A lone tryptophan sits among the strands of the target, small ribosomal subunit protein bS6 from Actinomycetota, on a face that mixes nonpolar and charged side chains.

Target sequence: MRPYEIVVILDAHLEEAAVQAVINRTGELLSASGGQLTRADKWGKRRLAYEIDHRSEGYYLLMEVSVEPDAVSELDRSLRLTEGVVRHKIVRMPEHSGARAARPRADEPALAGPEHTE

Starting minibinder, 70 residues in three helices: SRAERVRRAIERALRKIRRERDLREKRRLYIVLAVELLEAIARERDPEVRRVFLRAARYVERKIKELQAQ

Computed backbone of the complex, before any changes:
């Protein structure tokens, strides 16, 4: 089992139930592989700070998971095939998944909200 | 130019990430920016602006790897 971080940009128009369904499906897939969804942070709707396109907004979902490395490709494929997932990235976390990081507030922009705390 | 405005916006975002003292959170913020840049590259039609996004994405990927290596 290795810790991974998943960042998902979802269609900004998805209903909350559809966002929760993505989280639930991810958890089910992980359980079937002997893994676990350890954290899910709904950052919510955000606009990109540098304006890529006149409608550049999405729903940001950040998840932490514990999964066997050989099951990561199945997780990646599941996200690619999920309606409403605009873009995602799965990254292996450093050797220790227990580091305590300050959470952005739910109403703050994700990375594109650069006035973040100190 | 639009390419210059985009470059400056990305540089502002990077400076804010660099100020984050928690290494775990800093890495998380780089990953979020990487995802945003991937989407930007996919949508951008102007080759000059796309190159700005690509250059930023390569930089951010390097930073993510650096923070992963202990």
């Amino acid at each position: 089992m290795r810790p991974y971080e998943i960042v998902v940009i979802l269609d900004a128009h998805l209903e909350e139930a559809a966002v929760q369904a993505v989280i639930n499906r991810t958890g089910e897939l992980l359980s079937a592989s002997g893994g676990q969804l350890t954290r899910a942070d709904k950052w919510g709707k955000r606009r990109l700070a540098y304006e890529i396109d006149h409608r550049s907004e999405g729903y940001y979902l950040l998840m932490e998971v514990s999964v066997e490395p050989d099951a990561v490709s199945e997780l990646d494929r599941s996200l690619r095939l999920t309606e409403g997932v605009v873009r995602h990235k799965i990254v292996r976390m450093p050797e220790h998944s227990g580091a305590r990081a300050a959470r952005p507030r739910a109403d703050e922009p994700a990375l594109a909200g650069p006035e973040h705390t100190e | 130019s639009r390419a210059e405005r985009v470059r400056r916006a990305i540089e502002r975002a990077l400076r804010k990430i660099r100020r984050e003292r928690d290494l775990r959170e800093k890495r998380r913020l780089y990953i979020v920016l990487a995802v945003e840049l991937l989407e930007a590259i996919a949508r951008e039609r102007d080759p000059e602006v796309r190159r700005v996004f690509l250059r930023a994405a390569r930089y951010v990927e390097r930073k993510i790897k650096e923070l992963q290596a202990q």

All structures and binding outcomes here were computed, not measured. Substitutions were always in the binder, and each mutant was compared with its parent, the best design up to that point.

## Mutant 1

Tyrosines went in place of Arg28 and Leu33, and tryptophan in place of Arg43. Only Arg28 had steady contacts, including salt bridges to target Glu5 and Asp41. Predicted binding fell far below the parent's. No reliable pose emerged, perhaps because those charge pairs were lost.

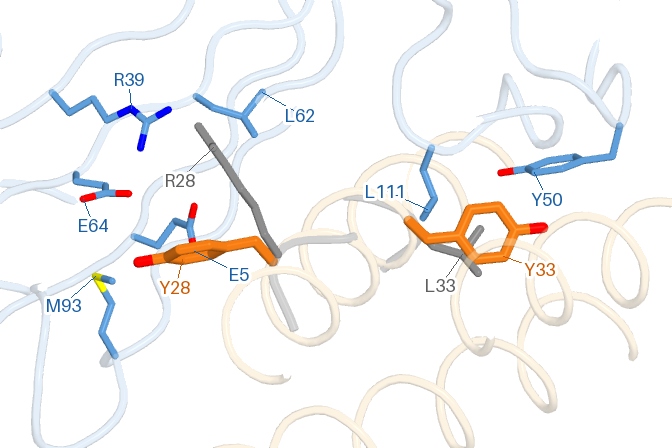
Tyr28 and Tyr33 (orange) overlaid on the old side chains (gray) in the parent's pose, with target Glu5, Tyr50 and Leu62 (blue). Each close-up shows one of several predicted models, with close polar atoms joined by dashes; some don't hold up in repeat predictions, and the text doesn't count them.

## Mutant 2

Isoleucines replaced Val6 and Glu36, and lysine replaced Ile17. Glu36 had hydrogen-bonded to target Tyr60, while the others made little contact. The substitutions sharply reduced modelled binding. The binder's placement became uncertain, possibly because isoleucine's side chain cannot form that bond.

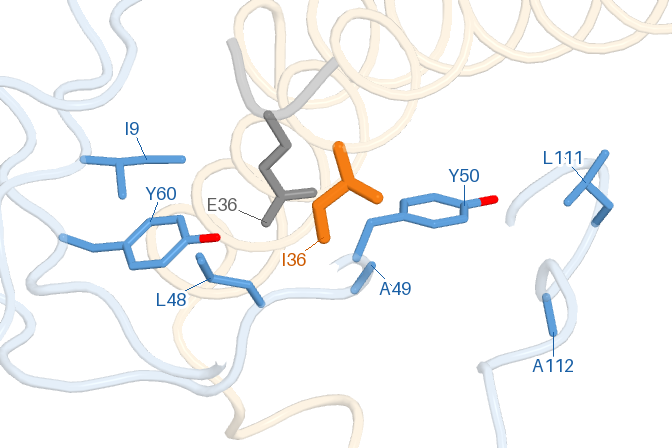
Isoleucine in place of Glu36, with target Leu48, Tyr50 and Tyr60.

## Mutant 3

This mutant had valine in place of Ala9, arginine in place of Ile31 and tyrosine in place of Ile64. Ala9 had touched target Tyr50, and Ile31 target Val7 and Val91, the latter also grazed by Ile64. The mutant lost much of its predicted affinity. It found no convincing pose, and a charge against two valines was one plausible cause.

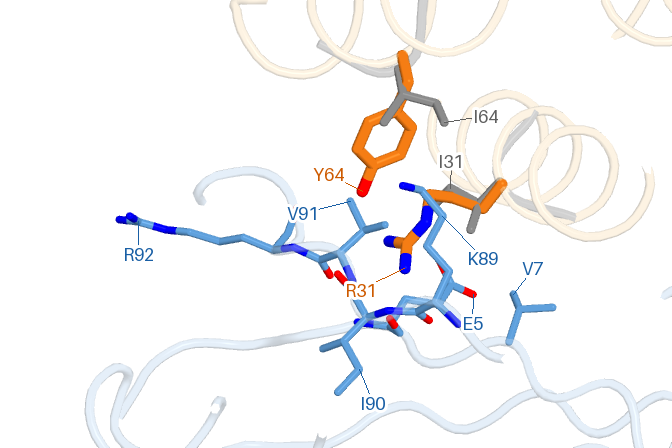
Arg31 and Tyr64 on the parent's pose, with target Val7 and Val91.

## Mutant 4

Leucine replaced Ala9, which lay against target Tyr50, and methionine replaced Glu36, the partner of target Tyr60. On this prediction, binding became much weaker. No dependable pose remained, which could reflect crowding at position 9 or, again, the missing glutamate.

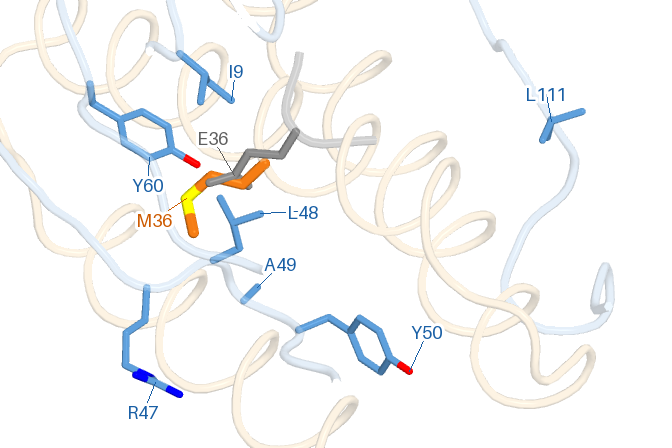
Methionine in place of Glu36, with target Leu48, Tyr50 and Tyr60.

## Mutant 5

Alanine replaced Glu20, lysine replaced the salt-bridging Arg28, and leucine replaced Ala42. Glu20 had no steady partner, and Ala42 only brushed target Arg87. Modelled engagement was severely impaired. With no trustworthy pose to inspect, this only hinted that position 28 needed more than a positive charge.

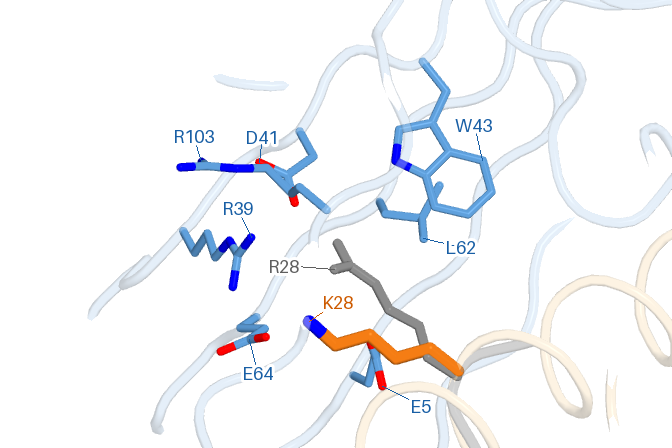
Lysine in place of Arg28 on the parent's pose, with target Glu5, Asp41 and Trp43.

## Mutant 6

Proline went in place of Ala13, which lacked steady contacts, and glutamine in place of Leu38, which rested on target Arg87. Predicted engagement intensified, and this mutant became the parent. Pro13 met target Ala49 while Gln38 kept the old contact, so either added packing or a polar neighbor for the arginine may have helped.

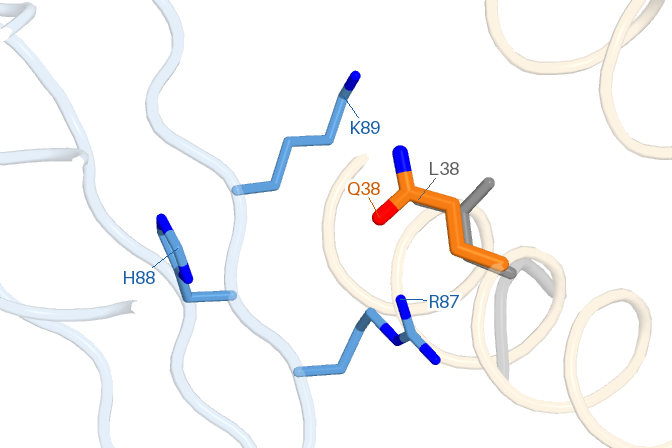
Glutamine in place of Leu38, with target Arg87, His88 and Lys89.

## Mutant 7

Methionine replaced Arg27, alanine replaced Ile31, and glutamate replaced Gln68. Arg27 had hydrogen-bonded to the backbone of target Arg92, Ile31 had touched target Val7 and Val91, and Gln68 made only glancing contacts. In predicted binding, the mutant far outperformed the parent and succeeded it.

In a shifted pose, Met27 lay against target Val91 and Met93, Ala31 kept the Val91 contact, and Glu68 hydrogen-bonded to the backbone of target Arg92. Helix 1 also reached target Pro109 and Leu111. The substitutions may together have reseated the binder, adding nonpolar packing while still bonding to the strand.

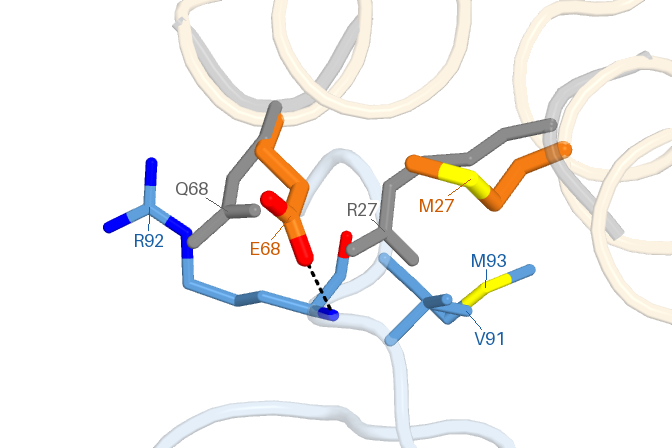
Met27 and Glu68, with the old binder laid onto the new pose, beside target Val91, Arg92 and Met93.

## Mutant 8

Glutamate replaced Lys16, which had no steady partner, and aspartate replaced Ala34, which touched target Lys89. This did essentially nothing to computed binding, and the parent stayed. Asp34 formed a salt bridge to that lysine as binder Glu61 lost its own, suggesting an even trade.

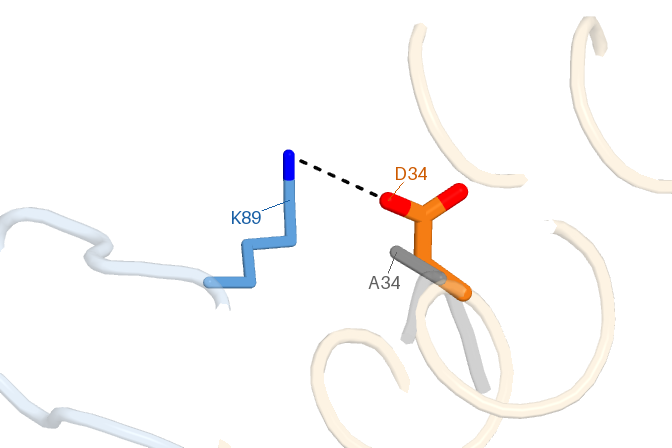
Aspartate in place of Ala34, with target Lys89.

## Mutant 9

Lysines went in place of Arg2 and Ile64, and isoleucine in place of Arg18. Both arginines had skimmed the target, whereas Ile64 sat against target Lys89 and Val91. The mutant lost substantial predicted affinity. Lys2 and Ile18 gained packing, but Lys64 approached target Lys89 and Glu68 lost a hydrogen bond. Repulsion between the neighboring lysines was a likely contributor.

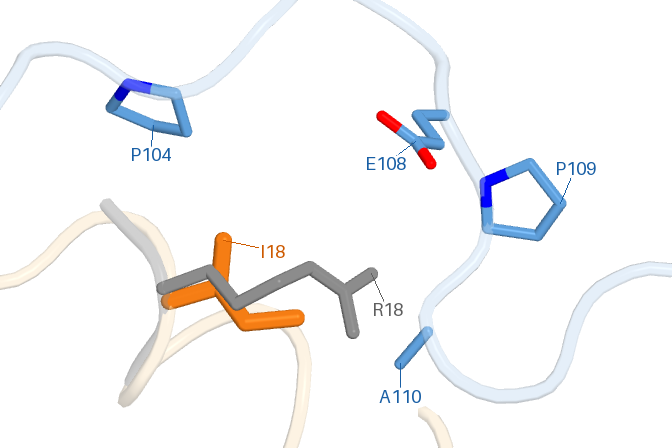
Isoleucine in place of Arg18, with target Pro104 and Ala110.

## Mutant 10

Alanine replaced Glu25, aspartate replaced Ala34, and arginine replaced Lys63. Only Ala34 had a steady contact, with target Lys89. On this prediction, binding became stronger, and all three substitutions were carried forward. Asp34 touched the lysine without a salt bridge, while binder Arg28 met target Trp43 and no longer lay close to target Arg39. Eased repulsion may have helped, but no single substitution could be credited.

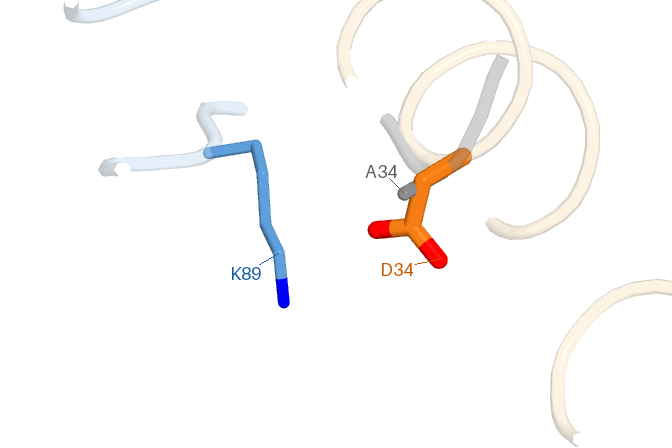
Aspartate in place of Ala34, beside target Lys89.

## Mutant 11

Glutamate replaced Arg55, which grazed target Leu111 and Glu115, and glycine replaced Arg58, which lacked steady contacts. Modelled engagement was preserved, and the parent was retained. Glu55 settled against target Leu111, apparently to little effect.

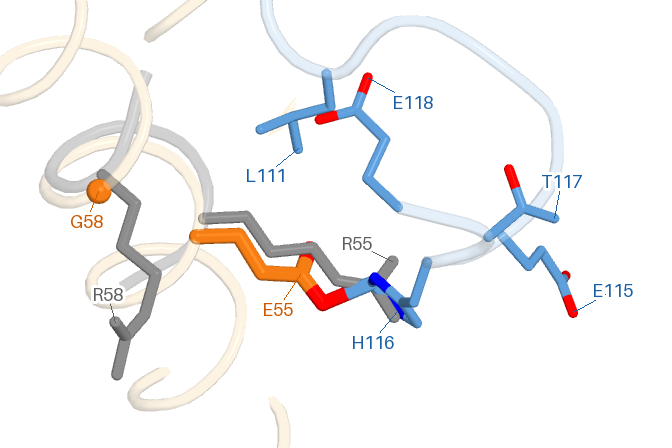
Glu55 and Gly58 in place of arginines, with target Leu111 and Glu115.

## Mutant 12

Proline went in place of Leu23, which touched target Pro94 and Ala99 through Ala101, and lysine in place of Met27, which touched target Val91 and Met93. Predicted engagement faded. The pose moved and Pro23 held no steady contact, although Lys27 kept both partners and added a hydrogen bond. A looser hold on the target's loop may have been responsible.

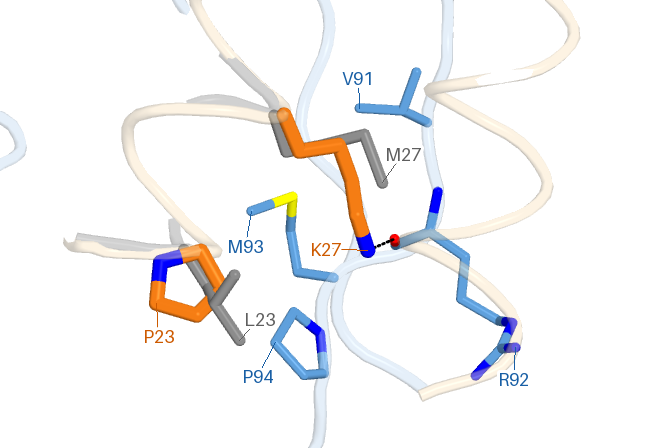
Lys27 and Pro23, with the old binder laid onto the new pose, beside target Val91 through Pro94.

## Mutant 13

Alanine replaced Met27, arginine replaced Ala56, and asparagine replaced the unengaged Arg58. Met27 had covered target Val91 and Met93, and Ala56 had touched target Leu111. The mutant underperformed the parent in computed binding. Ala27 scarcely reached its partners and Arg56 had no steady ones, so lost nonpolar packing was the likely reason.

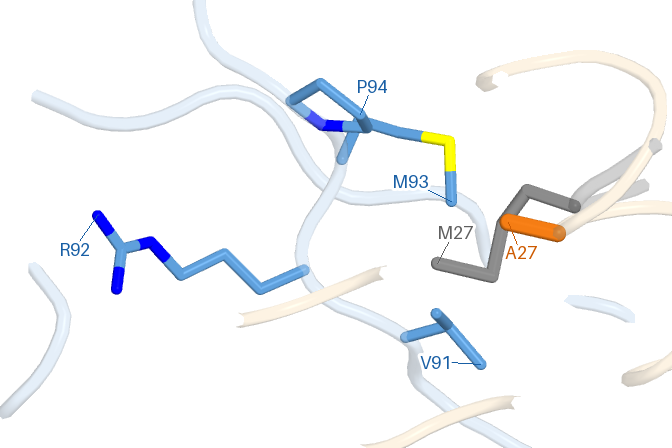
Alanine in place of Met27, with target Val91 and Met93.

## Mutant 14

Phenylalanine replaced Arg24, methionine replaced Ala31, and glycine replaced Ala42. Arg24 had touched target Met93 and hydrogen-bonded to the backbone of target Pro94; Ala31 had met target Val91, and Ala42 brushed target Arg87. The substitutions greatly reduced predicted binding. Phe24 lacked the hydrogen bond, Met31 spread onto target Glu5 and Val7, and the pose moved. Extra bulk may have displaced helix 2.

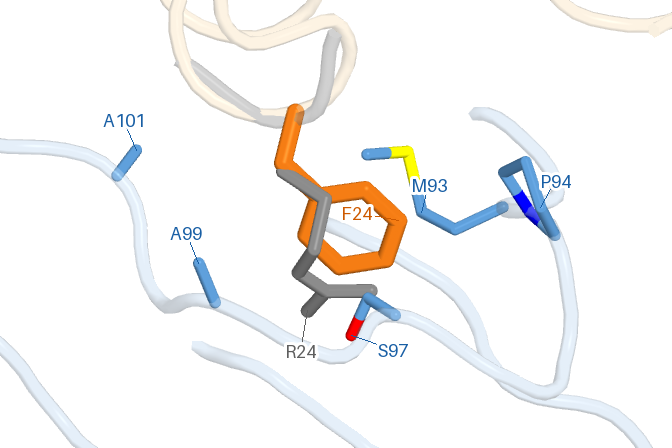
Phenylalanine in place of Arg24, with the old binder laid onto the new pose, beside target Met93, Pro94 and Ser97.

## Mutant 15

Tryptophan went in place of Arg18 and tyrosine in place of Arg21. These had hydrogen-bonded to the backbones of target Glu108 and Ala101, respectively. The mutant kept its predicted affinity and was not adopted. Trp18 traded its bond for contact with target Ala106, perhaps evenly, while Tyr21 kept a bond that involved only backbone atoms.

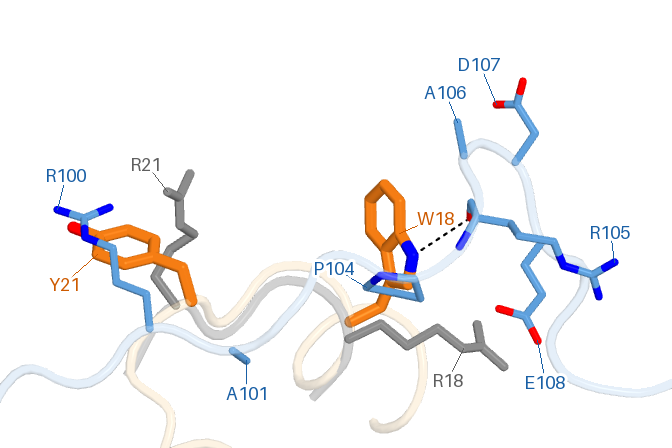
Trp18 and Tyr21 in place of arginines, with target Arg100, Ala101 and Pro104.

## Mutant 16

Valine replaced Arg2, lysine replaced Gln38, and methionine replaced Phe53. The first two had made faint contacts, while Phe53 rested on target Tyr50. Computed engagement was preserved, leaving the parent in place. Met53 found target Ile52, possibly an adequate exchange, and Lys38 seemed tolerated near target Lys89.

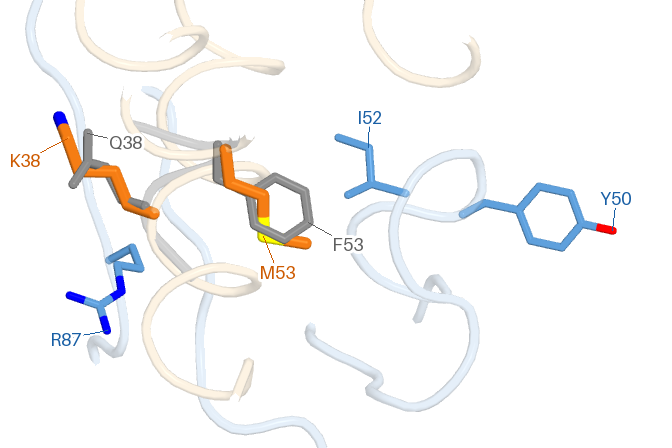
The new Met53 and Lys38, with target Tyr50, Ile52 and Arg87.

## Mutant 17

Lysines replaced Leu23 and Arg55, and arginine replaced Leu54. Only Leu23 had made substantial contact, with target Pro94 and Ala99 through Ala101. Predicted engagement remained steady, and the parent stayed. The pose shifted and Lys23 kept only target Pro94; the contacts did not explain why this cost so little.

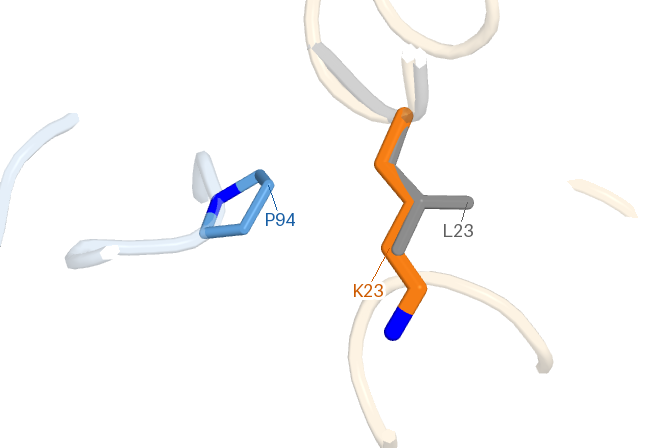
Lysine in place of Leu23, with the old binder laid onto the new pose, beside target Pro94.

## The design and its target

Mutant 10 was the best overall, with far stronger predicted binding than the start. It had accumulated Pro13, Ala25, Met27, Ala31, Asp34, Gln38, Arg63 and Glu68.

Final sequence: SRAERVRRAIERPLRKIRRERDLRAKMRLYAVLDVELQEAIARERDPEVRRVFLRAARYVERRIKELEAQ

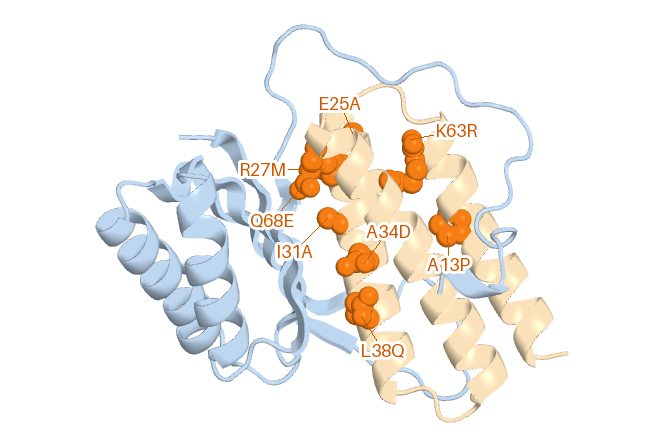
The final complex, with the target pale blue, the binder pale orange and the substituted side chains as orange spheres.

Because substitutions always came in groups, preferences at single positions remained inferences. The predictions favored a nonpolar stripe on helix 2: a long Met27 on target Val91 and Met93, a small Ala31 beside it, and Val32 and Val35 over target Val7, Ile9 and Trp43. Around it they favored polar anchors, with Arg28 pairing with target Glu5 and Glu64, Glu36 bonding to target Tyr60, Glu39 and Glu61 meeting target Arg87 and Lys89, and Glu68 holding the backbone of target Arg92.

They disfavored mutants that replaced Arg28 or Glu36, enlarged position 31, made position 27 small or positively charged, or put lysine at position 64.